Nanobody changes against the molybdopterin synthase sulfur carrier subunit

The target was the molybdopterin synthase sulfur carrier subunit from Aquificota.

Target sequence: MKVKVLYFSSLKDRIKKSQEVIDIKEKTTVGEFIKILKERYPELEKNFDNVMIAVNEEYASSDQVLKEGDTVAIIPPVSGG

Starting nanobody, numbered sequentially along the chain: QVQLQESGGGLVQPGGSLRLSCAASGSTDGIDLEGWYRQVPGKERELVATIHVGGRTFFADSARGRFTISRGNAKNTVYLQMNNLKPEDTAVYYCWSMEDTPTDETTWGQGTQVTVSS

Backbone model:
Amino acid sequence: MKVKVLYFSSLKDRIKKSQEVIDIKEKTTVGEFIKILKERYPELEKNFDNVMIAVNEEYASSDQVLKEGDTVAIIPPVSGG
Amino acid sequence: QVQLQESGGGLVQPGGSLRLSCAASGSTDGIDLEGWYRQVPGKERELVATIHVGGRTFFADSARGRFTISRGNAKNTVYLQMNNLKPEDTAVYYCWSMEDTPTDETTWGQGTQVTVSS
């Protein structure tokens, strides 16, 4: 199944893409999808450790199951100082 | 450098509405994401809403259907419209911005208190 991934800020800058379509297995969870992204971009593994994920405009837990045609936004962590 | 100033907090009855504003000044051309966190004393902060410079928005489940995030015409101000407020919405609300850089340069406002009480 296909999902559309949106990248922002440092991720967009490092990957050189604002979006892409990735083909994944059915019943892939958000948590498993983050692991797929770490494998796809191993130089960015740490950048994916604490991201906030939104699925179709709603923040999602790692347990949420992705569906065909979902839009998955990868939001870098908002670190407080 | 980016500076953020929140306003619009206050005391409101349950069921009421408030509109929070976050005014950005300084070197704002690099901002990619903006949004709102809230914090109840003694609890972890909660990401409420995010808006991308391109207009896409993202919300926490707790905000869905009640809160709207938008950007003003001049694009230096982000608004959080909060409707049908509940006592559980009582918190300090912080705006934040994140720059489109390899390091995610992040700025926080000072916070504005929202109190929902009868």

All structures and binding outcomes were computed, and none was measured in an experiment.

The first mutant combined Asp32Tyr in CDR1 with Thr101His in CDR3 and was predicted to be harmful. Asp32 had hydrogen-bonded to target Ser9 and formed a salt bridge with target Lys12, whereas the uncharged tyrosine only rested against Ser9. His101 touched target Ser9 and Ser10, but the backbone pairing with Ser10 was gone. Either change could have been responsible, and the starting design remained the incumbent, the best so far.

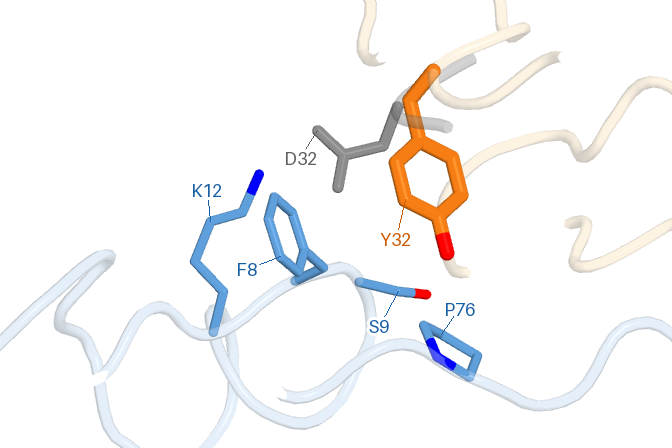
Asp32Tyr near target Phe8, Ser9, Lys12 and Pro76, with the old side chain gray, the new one orange and target residues blue. The close-ups each come from a single predicted structure, whose polar contacts are dashed; the text goes by what most predictions agree on, which may be fewer bonds.

Phe59Asn in CDR2 with Trp96Tyr in CDR3 was favored by the calculation, and this mutant became the incumbent. Position 59 still paired with target Glu57 and Tyr59 through backbone atoms, and position 96 still laid a ring against target Val78. Elsewhere, binder Thr106 gained a hydrogen bond to target Ser79, and binder Asp61 no longer sat near the like-charged target Glu58. The benefit may therefore have been indirect.

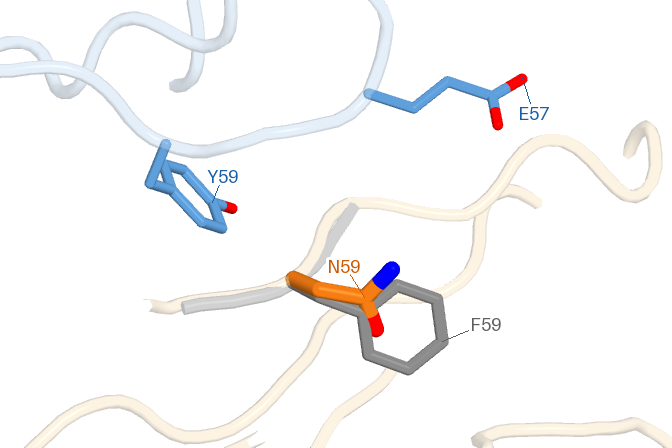
Phe59Asn beside target Glu57 and Tyr59.

Next, Gly30Ser in CDR1 and Pro102Glu in CDR3 were together predicted to be advantageous, and both were carried forward. Neither residue at position 30 engaged the target consistently. Pro102 had leaned on target Asp13, while Glu102 merely grazed target Ser10. These contacts did not explain the gain.

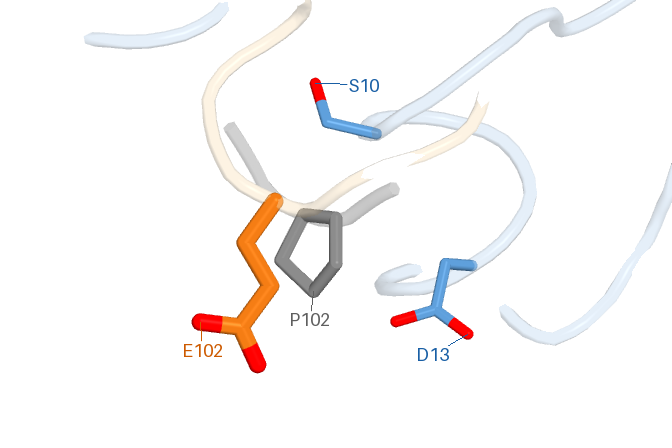
Pro102Glu with target Ser10 and Asp13.

With Arg56Leu and Phe58Arg in CDR2, the nanobody was far less likely to bind, by the model, and could not be placed reliably. Arg56 had touched target Leu6 and formed a salt bridge with target Glu57. Phe58 had nestled among target Phe8, Ala54, Glu57, Tyr59, Ala73 and Ile75. A charge probably suited that largely hydrophobic patch poorly, although removing the salt bridge may also have mattered.

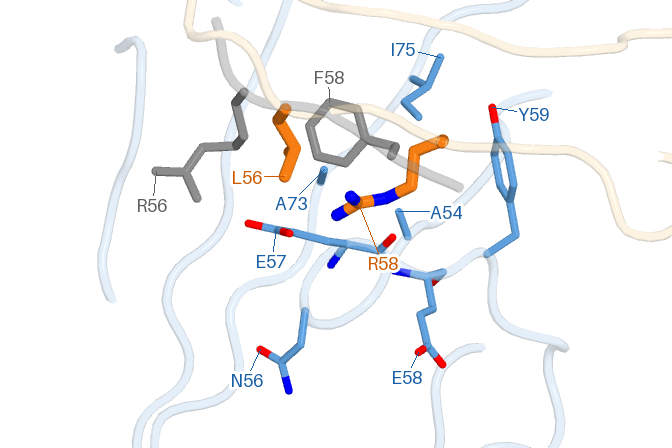
Phe58Arg and Arg56Leu with target residues including Ala54, Glu57, Tyr59, Ala73 and Ile75.

Asp32Tyr, now alone, was predicted to be severely damaging. No trustworthy binding arrangement emerged. The small carboxylate had engaged target Ser9 and Lys12, and a bulky, neutral ring was apparently a poor substitute at this polar site.

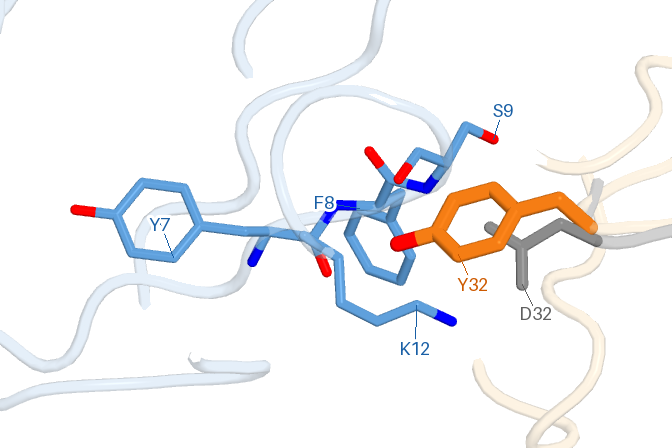
Asp32Tyr laid onto the earlier design's pose, with target Tyr7, Phe8, Ser9 and Lys12.

Thr57Val in CDR2 plus Glu99Asp in CDR3 was predicted to be tolerated, without displacing the incumbent. Position 57 only brushed target Glu57 either way. Asp99 gained a backbone hydrogen bond with target Ser9, while binder Asp100 lost its salt bridge to target Lys12, so gain and loss may have cancelled.

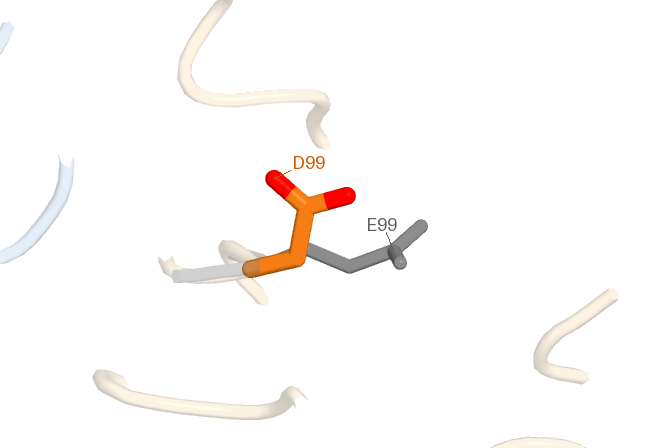
Glu99Asp, with no target residue near enough to draw.

The calculation disfavored Asn59Phe with Glu102Pro, which restored two starting residues. Both positions kept their contacts, but binder Arg56 lost its salt bridge to target Glu57, and binder Thr106 lost contact with target Val78 and the Ser79 backbone. At least one of Asn59 and Glu102 thus seemed to support the interface indirectly.

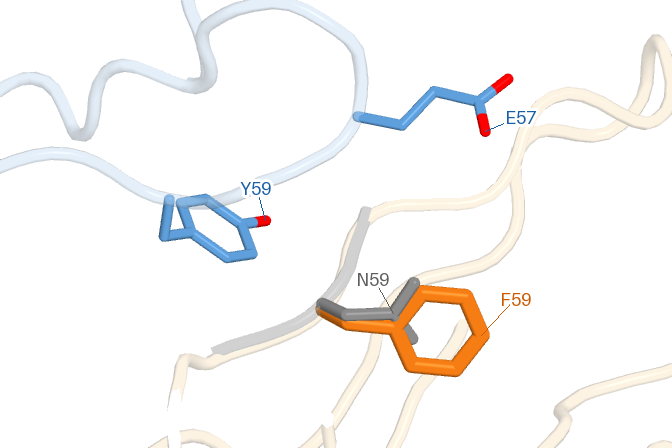
Asn59Phe beside target Glu57 and Tyr59.

Phe58Leu was inferior by the score. Leucine preserved most of this CDR2 position's packing but no longer reached target Phe8. Hydrophobicity alone appeared insufficient, perhaps because the patch needed the reach and flat face of an aromatic ring.

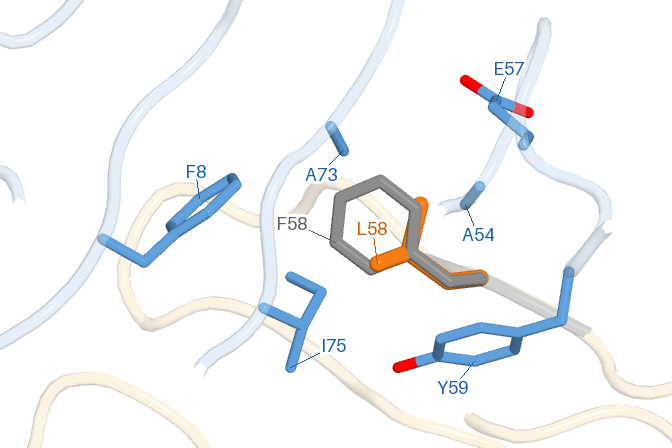
Phe58Leu among target Phe8, Ala54, Glu57, Tyr59, Ala73 and Ile75.

In CDR3, Asp100Tyr was predicted to be harmful. It exchanged a salt bridge with target Lys12 for packing against target Ser9. A small polar serine offers a ring little surface, which probably could not repay the lost charge pairing.

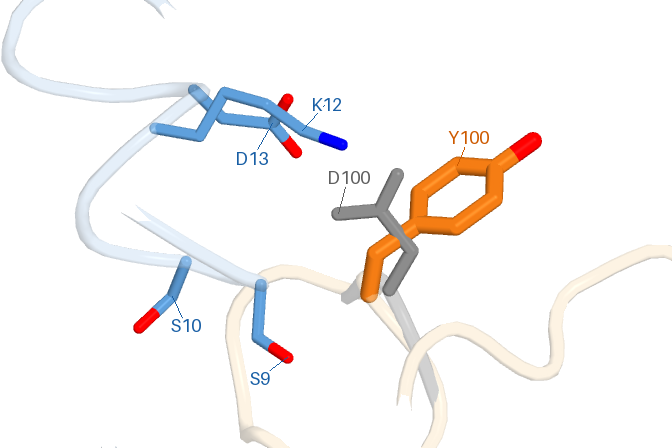
Asp100Tyr with target Ser9, Ser10, Lys12 and Asp13.

Further along CDR3, Thr106Tyr made binding less likely, by the model. Threonine had touched target Val78 and hydrogen-bonded to both the backbone and side chain of target Ser79. Tyrosine kept only the Val78 contact, and binder Trp108 also lost its bond to Ser79. Both side chains carry a hydroxyl, but tyrosine presumably held it too far out.

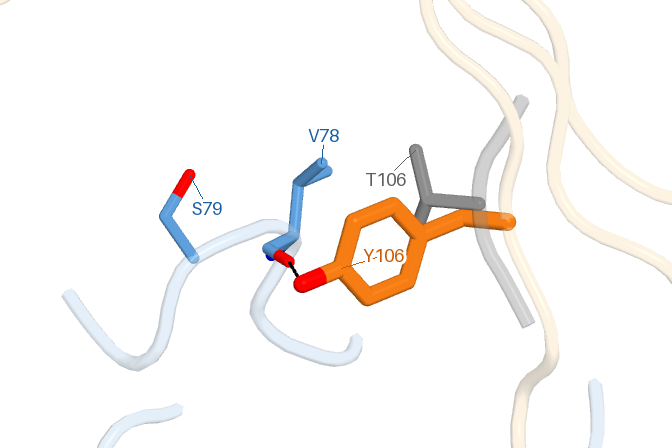
Thr106Tyr beside target Val78 and Ser79.

Thr50Trp in CDR2 was strongly disfavored by the calculation. Threonine had sat against target Tyr59 and hydrogen-bonded to it, whereas the mutant yielded no dependable complex. The much larger indole probably lacked room.

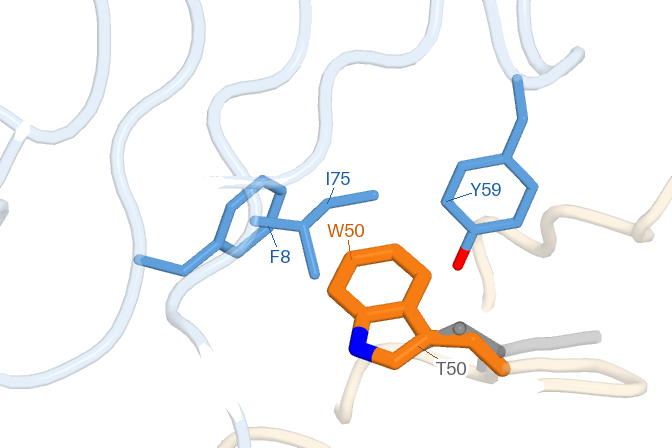
Thr50Trp with target Phe8, Tyr59 and Ile75.

The CDR3 pair Asp100Asn and Asp104Gln was predicted to be highly damaging. In the incumbent, Asp100 paired with target Lys12, while Asp104 hydrogen-bonded to target Ser10 and touched Pro76. With neutral amides, the nanobody adopted a different pose, and these positions met target Val21, Asp23, Ile36 and Arg40 instead. One or both carboxylates likely helped anchor the loop at its original site.

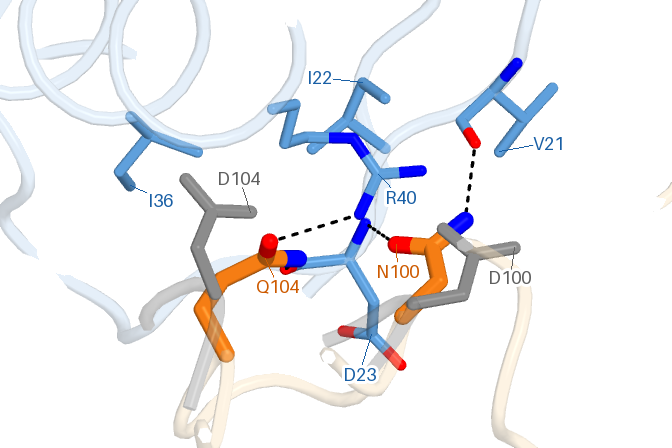
Asp104Gln and Asp100Asn, with the old binder laid onto the new pose near target Val21, Ile22, Asp23, Ile36 and Arg40.

A mutant carrying Thr50Leu in CDR2 and Glu102Tyr in CDR3 was far inferior by the score. Leu50 touched target Ile75 but gave up the hydrogen bond to target Tyr59. Tyr102 reached target Asp13 and Arg14, while binder Met98 and Thr106 lost their hold on target Val78. The new contacts apparently could not replace the old, though neither change could be blamed alone.

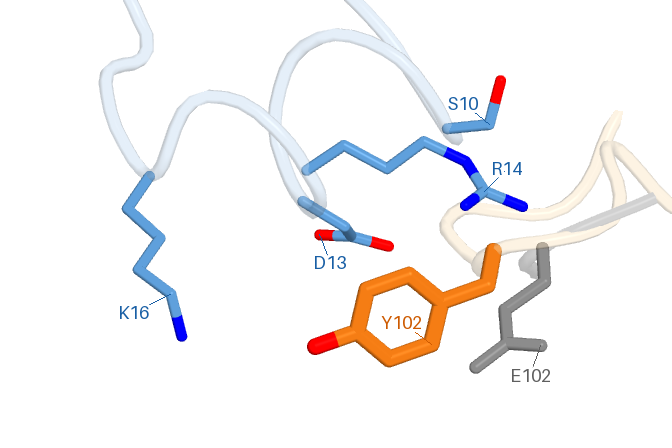
Glu102Tyr with target Ser10, Asp13, Arg14 and Lys16.

Thr57Arg in CDR2 with Met98Leu in CDR3 was predicted to be harmless but brought no clear gain, so the incumbent stayed. Position 57 again made only glancing contact with target Glu57, despite the added opposite charge. Met98 had touched target Ser9, Pro76 and Val78, while leucine kept just Pro76, suggesting that methionine's longer reach was dispensable.

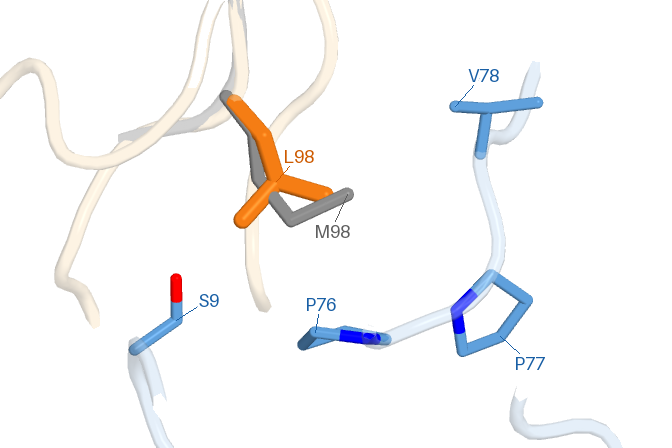
Met98Leu with target Ser9, Pro76, Pro77 and Val78.

Arg56Phe in CDR2 left the nanobody much less likely to bind, by the model. Phenylalanine still lay against target Leu6 and removed a positive charge near target Lys4, but it could not form the salt bridge with target Glu57. That attraction seemed to outweigh the nearby repulsion.

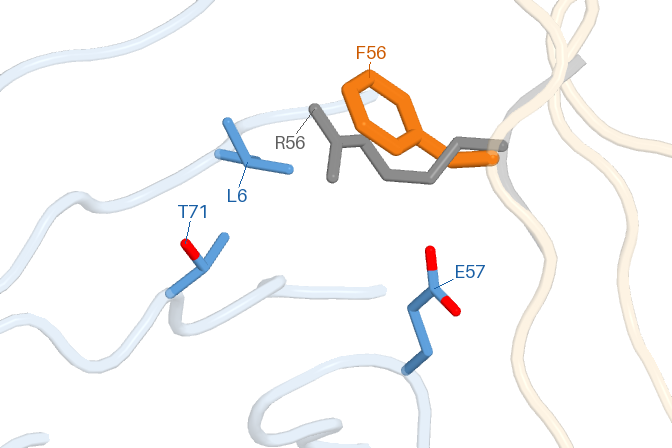
Arg56Phe with target Leu6, Glu57 and Thr71.

Met98Ile in CDR3 was predicted to be helpful and was kept. Like leucine, isoleucine touched only target Pro76. Binder Leu33 gained contact with that proline as binder Asp104 lost it, and binder Asp32 lost its salt bridge to target Lys12. Isoleucine branches closer to the backbone and may have settled the neighboring loops differently, but the contacts alone did not explain its advantage.

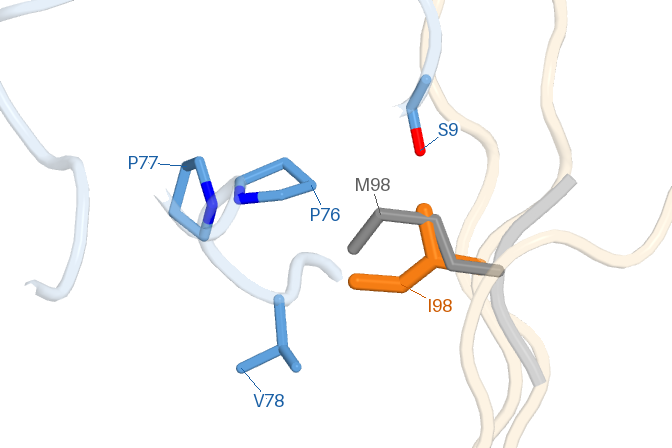
Met98Ile with target Ser9, Pro76, Pro77 and Val78.

The best design overall carried Gly30Ser, Phe59Asn, Trp96Tyr, Met98Ile and Pro102Glu. It was far superior to the start by the score, and its interface was predicted with confidence.

Final sequence: QVQLQESGGGLVQPGGSLRLSCAASGSTDSIDLEGWYRQVPGKERELVATIHVGGRTFNADSARGRFTISRGNAKNTVYLQMNNLKPEDTAVYYCYSIEDTETDETTWGQGTQVTVSS

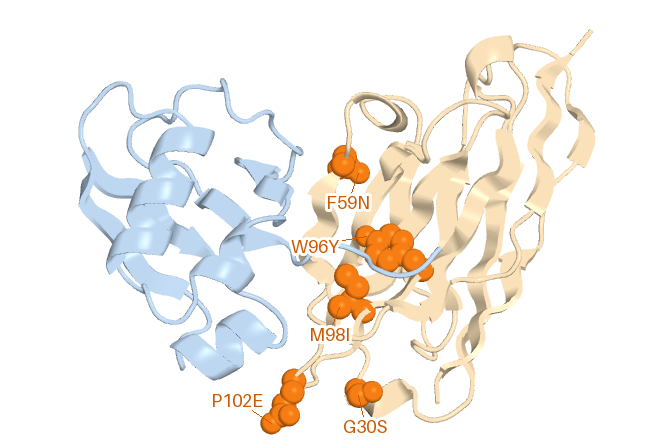
The whole final complex, with the target pale blue, the binder pale orange and side chains that differ from the start as orange spheres.

In CDR2, the predictions favored an aromatic Phe58 on the hydrophobic patch around target Phe8 and Ile75, a positive Arg56 opposite target Glu57, and a small, hydrogen-bonding Thr50 against target Tyr59. In CDR1 and CDR3, they favored aspartates at 32, 100 and 104 facing target Ser9, Ser10 and Lys12, although Asp104 was never changed alone. Along the target's C-terminal tail, they preferred binder Ile98 against Pro76 and the short hydroxyl side chain of binder Thr106 at Ser79.

Binder Ser30, Asn59, Tyr96 and Glu102 arrived in pairs, so their separate merits remained uncertain, while position 57 appeared permissive. The calculations argued against bulky rings in place of the small polar residues at binder positions 32, 50, 100 and 106, against shrinking Phe58, and against neutralizing Arg56 or the Asp100 and Asp104 pair.